The target was the 16S rRNA (guanine(966)-N(2))-methyltransferase RsmD from Campylobacterota.

Target sequence: MGNNKPTTKIIAGVYKGKVLELPSLDVTRSSKSALKESVFNVLQFDIIDKIFIESFAGSGSIGLEAISRGAKRSYFIELDKNSYSILVRNCKSIDIEKCQTIQGNAFVQTPLILDFMRNSKDEIILYVDPPFDYREGMDDIYEKSFHMIENIEADNIFMIIIEHVSKLEVPQTLGKFSLDKTRKFGKSSLSYFTYTK

Starting minibinder: MLKEFAKRLSEAIDGVSLEDLIEELEKLAESSDEKEAKLIKVAIKIIKKYKIENPEDAIFAFLLFAQLIDNGYDFESFLQ

Modelled complex:
């Protein structure tokens, strides 16, 4: 055991208990498991046969959990080369046929996916967890994320889920979408958006 | 086909500016069969529609586009 790599596990579904690599110890937080469990407690059976898009995929833990629980396919966008390599390995170990990984800028690639799928019969769950880096401008990344969501013109999005720092006040509306609820998990929170009305 | 094109372009062009990428795509379309040329034109439209300023992002977008076509999604909306 000369190399202690951080890991997490699939919580439920057909791949329950499968182990996933994480990029580094500074991205491994114990609250992530409770947060992941909460996402899928909210989604329940609504995840089944939907497209899941993880815009800032990291290890792919959320999108791979979605696959385990019945998502039709998960799309994973990750910019960082090292994190992307880990993501690809995790996807191969779980269910490569249901995974589509894209190394790239989430603010470029996410709108492409959504626009391309807008006339599809598939319903989409969009998960947005912008990276937290206290050495970078934090407000800029959330503003870019909100701007991206505001400009979504597609009509086949079932739900948008934003993982964010708890002190952030999320807008009540983002373009076509309205805030349905927020759930707090210490320093991290989940905010759920659906089409207005 | 588009995925193969993106791989060839990535391997052949190092340090490419976005302007150079578009120019190379236009040249490739002129020397390609009708089906491949059509796909290249869609790729150029994607770059312009989404105002992709980074050539690396453009290459990744081509790869994504190929994956979406392989999964059965229709690209005809980008030809309008």
């Amino acid at each position: 055991m000369g190399n202690n790599k951080p890991t997490t596990k699939i919580i439920a579904g057909v791949y329950k208990g499968k182990v996933l690599e994480l990029p580094s110890l500074d991205v491994t937080r114990s609250s992530k498991s409770a947060l992941k469990e909460s996402v899928f407690n909210v989604l329940q059976f609504d995840i089944i046969d939907k497209i899941f898009i993880e815009s800032f995929a990291g290890s792919g833990s959320i999108g791979l959990e979605a696959i385990s629980r019945g998502a039709k396919r998960s799309y994973f966008i990750e910019l960082d080369k090292n994190s992307y390599s880990i993501l690809v390995r995790n996807c191969k170990s779980i269910d490569i046929e249901k995974c589509q990984t894209i190394q790239g800028n989430a603010f470029v690639q996410t709108p492409l996916i959504l626009d391309f799928m807008r006339n599809s019969k598939d319903e989409i769950i969009l998960y947005v967890d912008p990276p937290f880096d206290y050495r970078e401008g934090m407000d800029d990344i959330y503003e870019k994320s909100f701007h991206m969501i505001e400009n979504i013109e597609a009509d086949n999005i079932f739900m948008i889920i934003i993982e964010h720092v708890s002190k952030l006040e999320v807008p009540q509306t983002l373009g076509k979408f309205s805030l349905d609820k927020t759930r707090k998990f210490g320093k991290s929170s989940l905010s759920y958006f659906t089409y207005t009305k | 086909m588009l995925k193969e094109f993106a791989k060839r372009l990535s391997e052949a062009i190092d340090g490419v500016s976005l302007e150079d990428l578009i120019e190379e795509l236009e040249k490739l379309a002129e020397s390609s069969d009708e089906k491949e040329a059509k796909l290249i034109k869609v790729a150029i439209k994607i770059i312009k529609k989404y105002k992709i300023e980074n050539p690396e992002d453009a290459i990744f977008a081509f790869l994504l586009f190929a994956q979406l076509i392989d999964n059965g999604y229709d690209f005809e909306s980008f030809l309008q």

None of these binders was made or assayed, and every structure and binding effect described is a computed prediction.

## Variant 1: A61S+L64P+F65L

In helix 4 of the starting binder, A61 grazed target Q109 and L112, L64 packed against target I102, L112 and I113, and F65 lay against target F116. The substitutions were predicted to render the binder far less sticky toward the target. No reliable bound structure emerged. Proline, which lacks a backbone NH, probably disrupted the helix, although its effect was not isolated.

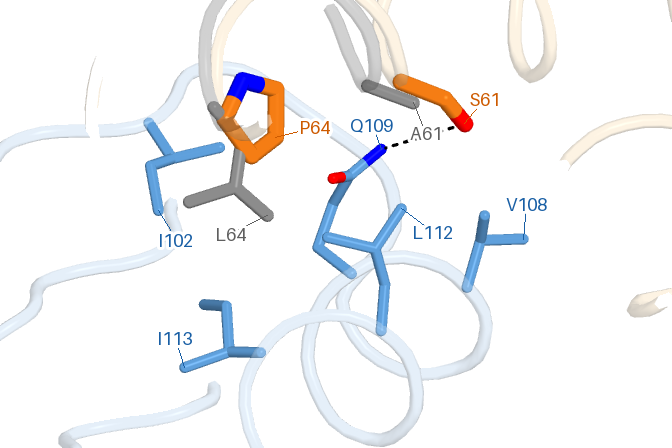
L64P and A61S near target I102, V108, Q109, L112 and I113, with old side chains in gray, new ones in orange and target residues in blue. Only one of the repeated predictions is pictured each time, with dashes for its possible hydrogen bonds; the text goes by what most predictions agree on, which may be fewer bonds.

## Variant 2: F60A

Binder F60, in helix 4, rested on target Q103 and G104. The computed reading for F60A was a large gain in affinity, and this variant became the current lead. Alanine made only light contact with target I102, Q103, G104 and Q109. Those contacts did not explain the gain, but removing a bulky ring may have let the helix settle more comfortably.

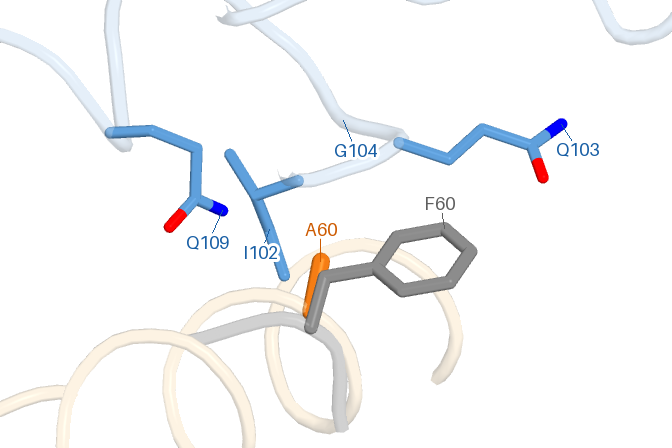
F60A beside target I102, Q103, G104 and Q109.

## Variant 3: V42A+K49G

In binder helix 3, V42 had no persistent target contact and K49 only brushed target D115. Set against the current lead, the variant was indistinguishable in predicted binding and was not kept. Neither new residue engaged the target steadily, and binder I46 and L64 lost their packing against target L112. Both original side chains appeared dispensable in this lead.

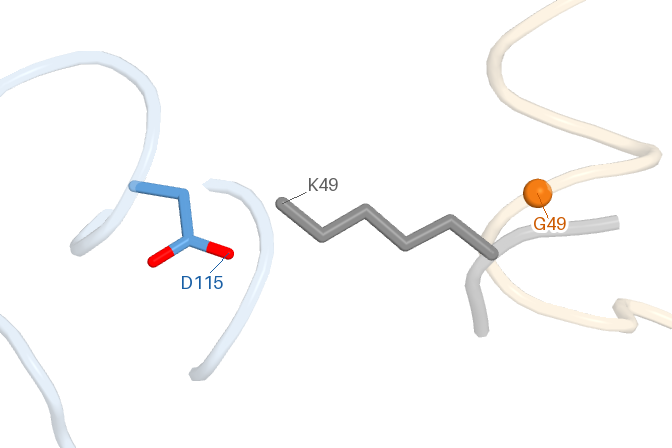
K49G near target D115.

## Variant 4: S77I

Binder S77, in helix 5, lightly touched target N119. With S77I in place, predicted binding stayed level, and the lead was unchanged. Isoleucine made the same marginal contact, while binder F78 lost contact with target D115. This peripheral position probably offered little surface for a hydrophobic group to bury.

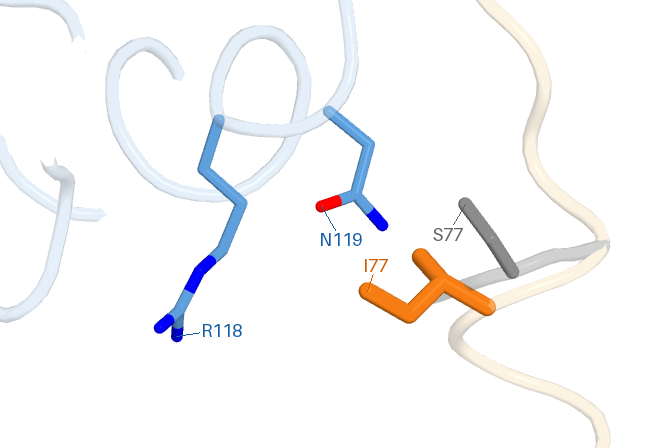
S77I near target R118 and N119.

## Variant 5: Y50M+A61F

Binder Y50, in helix 3, packed against target P111, L112 and D115 and hydrogen-bonded to D115, while binder A61 skimmed target Q109 and L112. The pair underperformed the current lead by a wide margin in predicted binding. M50 kept the packing but lost the hydrogen bond. F61 reached target L112 and F116, while binder I46 and L64 came away from L112, and L64 also from target Q109. The missing hydroxyl, crowding by the new ring, or both could have been responsible.

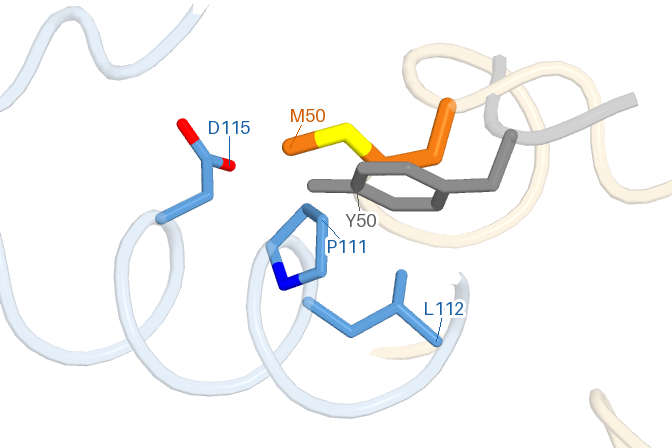
Y50M against target P111, L112 and D115.

## Variant 6: L68V

Binder L68, in helix 4, contacted the aromatic target residues Y75 and F116. The L68V variant was expected to bind less avidly than the current lead. Valine retained only F116, and packing also disappeared between binder L64, N71 and F75 and target L112, Q100 and F116, respectively. The shorter side chain apparently could not span this hydrophobic patch.

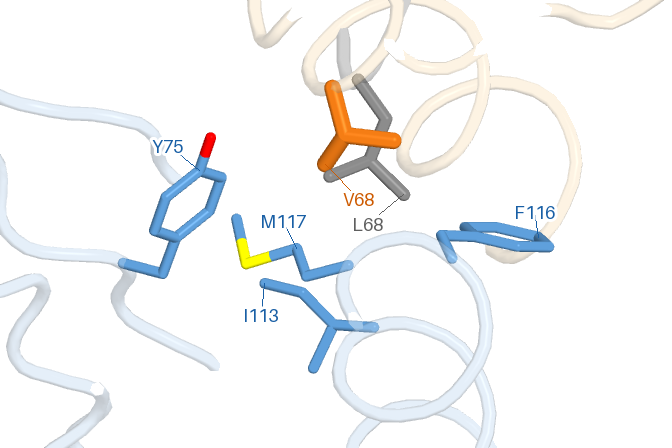
L68V with target Y75, I113, F116 and M117.

## Variant 7: N71Q

Binder N71, in helix 4, lay against target R73 and Q100 and hydrogen-bonded to target Y75. N71Q left the modelled binder no more or less sticky and was not adopted. Glutamine packed against target R73 and Y75 and hydrogen-bonded to both Y75 and Q100. Binder Q67, however, lost its bond to the backbone of target T101, which may have offset the addition.

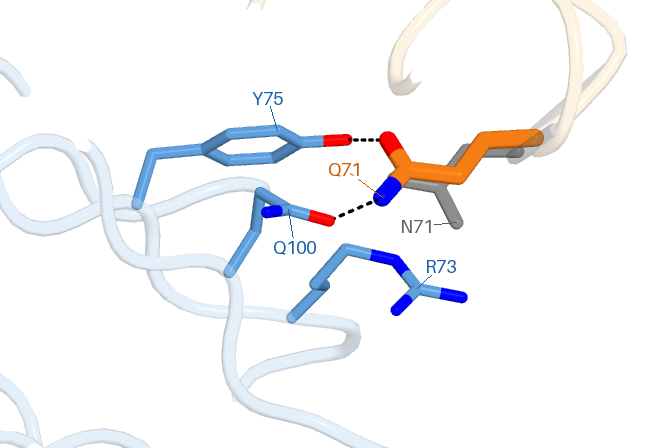
N71Q among target R73, Y75 and Q100.

## Variant 8: Q67L

Binder Q67, in helix 4, touched target Q100 and hydrogen-bonded to the backbone of target T101. The prediction for Q67L was no real difference in affinity, so the lead stood. Leucine gave up the hydrogen bond and packed against target Y75, Q100 and I102. Nonpolar contact seemed able to replace the polar interaction on these strands.

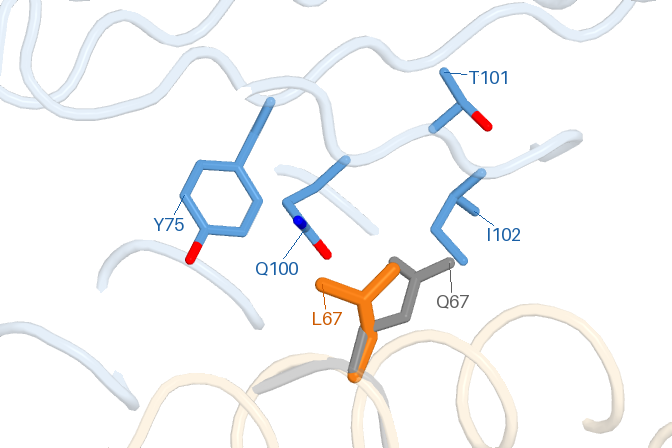
Q67L beside target Y75, Q100, T101 and I102.

## Variant 9: I46V+Y73K

Binder I46, in helix 3, packed against target L112. Binder Y73, in the loop after helix 4, contacted target M117, S120 and D122 and hydrogen-bonded to D122. Compared with the current lead, the variant's predicted binding was greatly inferior. V46 still reached L112, but K73 made no lasting contact, despite its charge being complementary to D122. Binder L64 also lost target Q109 and L112, and binder Q67 switched its hydrogen bond from target T101 to Q100. Loss of the tyrosine was the likelier cause, though it was not tested alone.

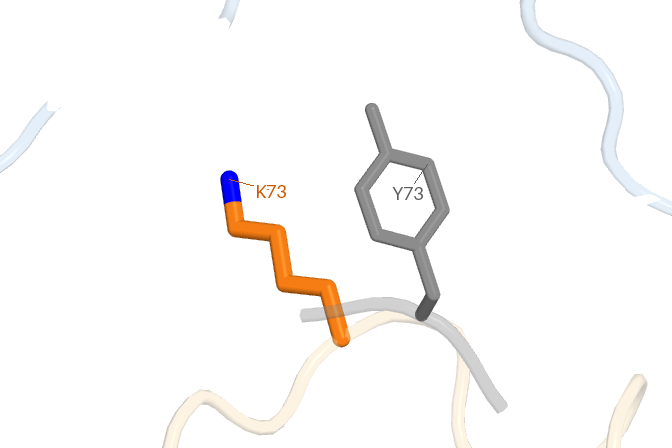
Y73K, with the earlier binder superimposed on the new pose and no target residue near enough to be drawn.

## Variant 10: Y50W+D57Q

Binder Y50 bonded to target D115 while packing against P111 and L112, and binder D57, in helix 4, made a backbone hydrogen bond to target Q109. With Y50W+D57Q in place, predicted binding fell sharply. The complex could not be modelled with confidence, leaving no contacts to interpret. Tryptophan may have fitted the tyrosine site poorly, but D57Q could also have contributed.

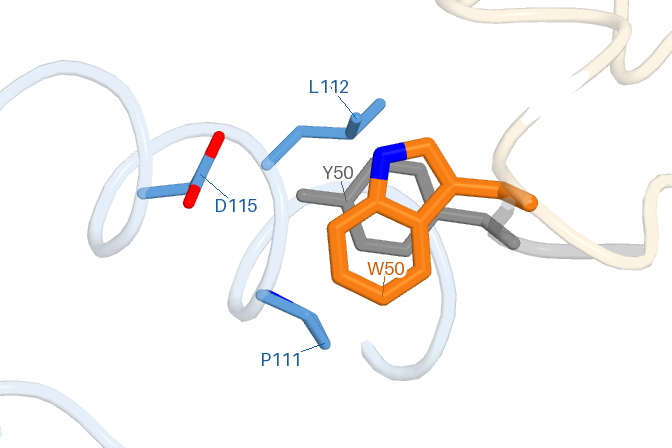
Y50W near target P111, L112 and D115.

## Variant 11: Y50L+N71E

This pair replaced binder Y50, the partner of target P111, L112 and D115, and binder N71, the partner of target R73, Y75 and Q100. It underperformed the current lead in predicted affinity. L50 retained only L112. E71 lost Q100 but kept the hydrogen bond to Y75 and formed a salt bridge with R73. The ion pair probably failed to compensate for the tyrosine's lost packing and hydrogen bond.

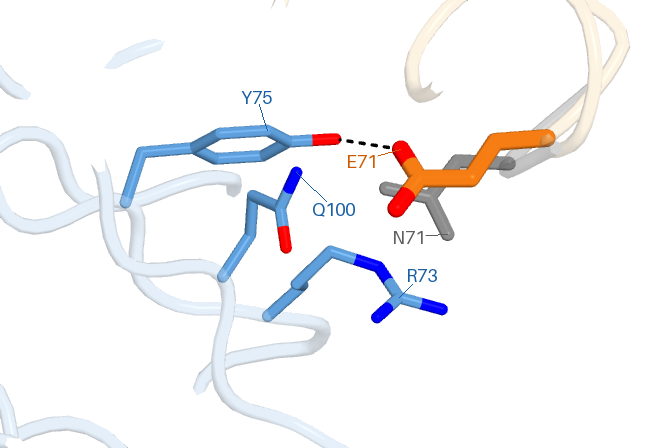
N71E with target R73, Y75 and Q100.

## Variant 12: L63M+F78W

Binder L63, in helix 4, packed against target I102, and binder F78, in helix 5, against target D115 and F116. The variant was predicted to bind about as well as the current lead and was not retained. M63 only grazed I102, and W78 kept F116 but not D115. Those lost contacts appeared to matter little, with either aromatic ring able to cover F116.

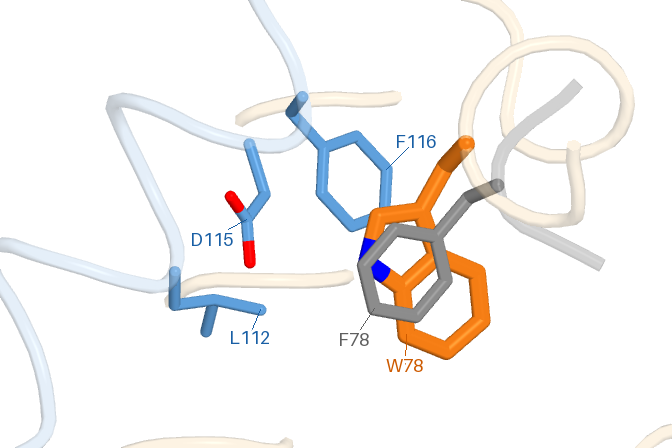
F78W near target L112, D115 and F116.

## Variant 13: A61G+Y73F

Binder A61 sat lightly against target Q109 and L112, while binder Y73 contacted target M117 and S120 and bonded to D122. The substitutions rendered the binder less sticky in the prediction. G61 made only glancing contacts. F73, lacking the hydroxyl, lost the D122 bond and moved onto target F116, as did binder I46 and L64. Binder Q67 gained a hydrogen bond to target Q100, but binder N71 lost its bond to target Y75. The hydroxyl may have held this edge of the interface in position, although glycine could also have loosened helix 4.

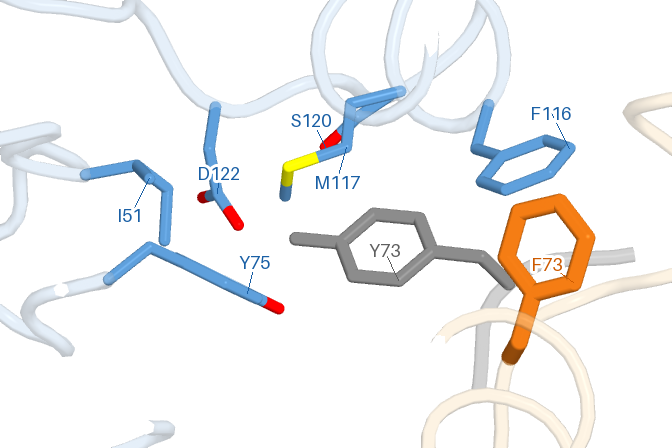
Y73F with target I51, Y75, F116, M117, S120 and D122.

## Variant 14: L63F+N71D+S77I

Binder L63 contacted target I102, binder N71 engaged target R73, Y75 and Q100, and binder S77 brushed target N119. The computed result was no real change in affinity, and the lead was kept. D71 formed a salt bridge with R73 and hydrogen bonds to Y75 and Q100, and I77 packed against target R118. F63 made little contact with I102, and binder F78 lost target D115. The added polar interactions may only have repaid the cost of shedding water.

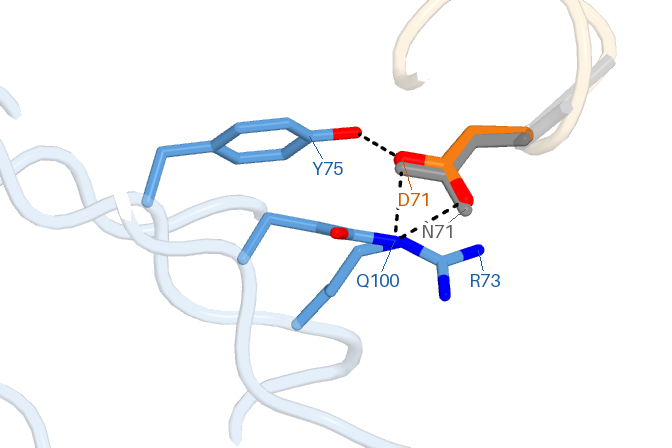
N71D among target R73, Y75 and Q100.

## Variant 15: L64T+F65L+L68M

Along binder helix 4, L64 packed against target I102, Q109, L112 and I113, F65 against target F116, and L68 against target Y75 and F116. Set against the current lead, the variant showed superior predicted binding and replaced it. T64 hydrogen-bonded to Q109 and still touched L112, L65 kept F116, and M68 extended across target Y75, I113, F116 and M117. Binder F78 gained target L112, binder Q67 exchanged its bond to target T101 for one to Q100, and binder D57 lost its backbone bond to Q109. Methionine's flexible reach suited the patch that valine had underfilled, and threonine supplied a polar partner for Q109, but no single substitution could be credited.

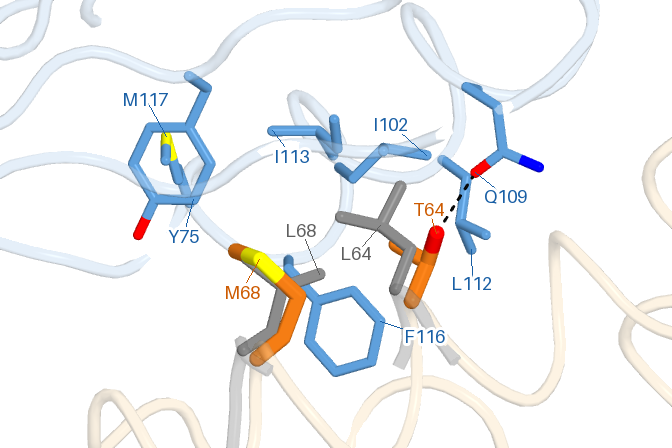
L64T and L68M against target Y75, I102, Q109, L112, I113, F116 and M117.

## Variant 16: K49Y+I52V+D57H

In the new lead, binder K49 formed a salt bridge with target D115, binder loop residue I52 packed against target V108, and binder D57 hydrogen-bonded to target N105. With all three substitutions in place, predicted binding dropped steeply. Y49 had no stable contact, V52 hardly reached V108, and H57 only skimmed N105 and V108. Because K49G had been tolerated in the previous lead, the changes at 52 and 57 were the likelier causes, though the salt bridge may have mattered here.

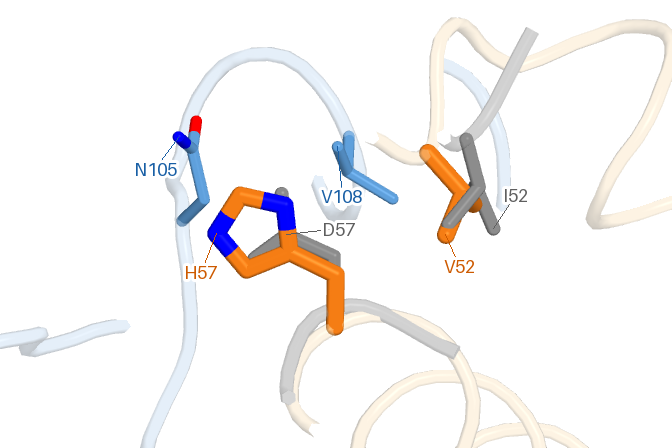
D57H and I52V near target N105 and V108.

## Variant 17: Q67M+S77I

Binder Q67 packed against and hydrogen-bonded to target Q100, while binder S77 had no consistent contact. The pair outperformed the current lead in predicted binding and was carried forward. M67 packed against target Y75, Q100 and I102, I77 lightly touched target D115 and N119, and binder N71 regained contact with Q100. S77I alone had been neutral in an earlier lead, which pointed tentatively to methionine. However, Q67L had reached the same residues without benefit, so the gain may have depended on methionine's shape or on the remodelled helix 4.

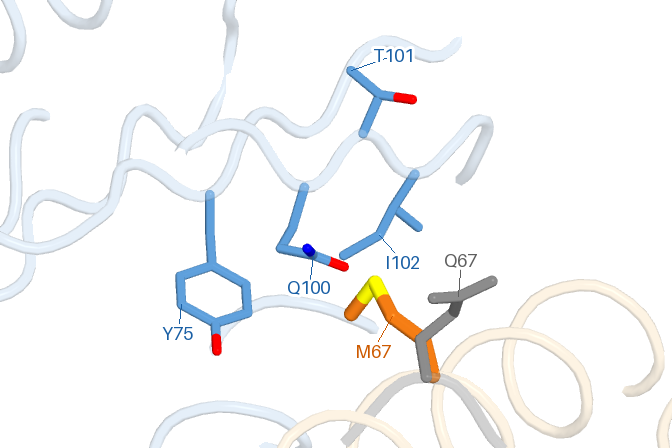
Q67M beside target Y75, Q100, T101 and I102.

## Final design and target preferences

The best design was variant 17, carrying F60A+L64T+F65L+Q67M+L68M+S77I. It had a confidently modelled interface and was predicted to bind far better than the starting binder.

Final sequence: MLKEFAKRLSEAIDGVSLEDLIEELEKLAESSDEKEAKLIKVAIKIIKKYKIENPEDAIAAFLTLAMMIDNGYDFEIFLQ

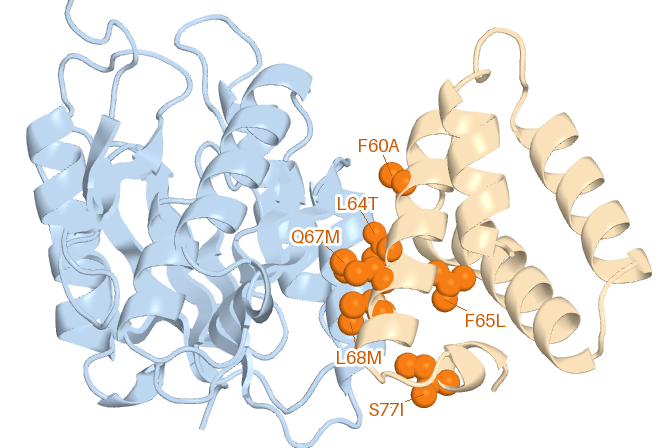
The final complex, with the target in pale blue, the binder in pale orange and side chains that differ from the start as orange spheres.

The predictions favored hydrophobic coverage of the target helix bearing L112, I113, F116 and M117, supplied by binder I46, L65, M68, F75 and F78. Long, flexible side chains at binder 67 and 68 extended that coverage to the target strands at Y75 and I102. Binder 60 did better with a small residue, and threonine at 64 offered target Q109 a hydrogen bond.

Around this core, the predictions favored tyrosines at binder 50 and 73, combining ring packing with hydrogen bonds to target D115 and D122. Every variant replacing either fared worse, although each carried another substitution. Binder I52 and D57, facing target V108 and N105, also appeared worth keeping. Binder 71 tolerated several polar side chains that bonded to target Y75, but a salt bridge to target R73 brought no evident advantage.

The predictions argued against a bulky ring at binder 60 and a shortened side chain at 68. Less directly, they also disfavored proline within helix 4 and replacement of A61.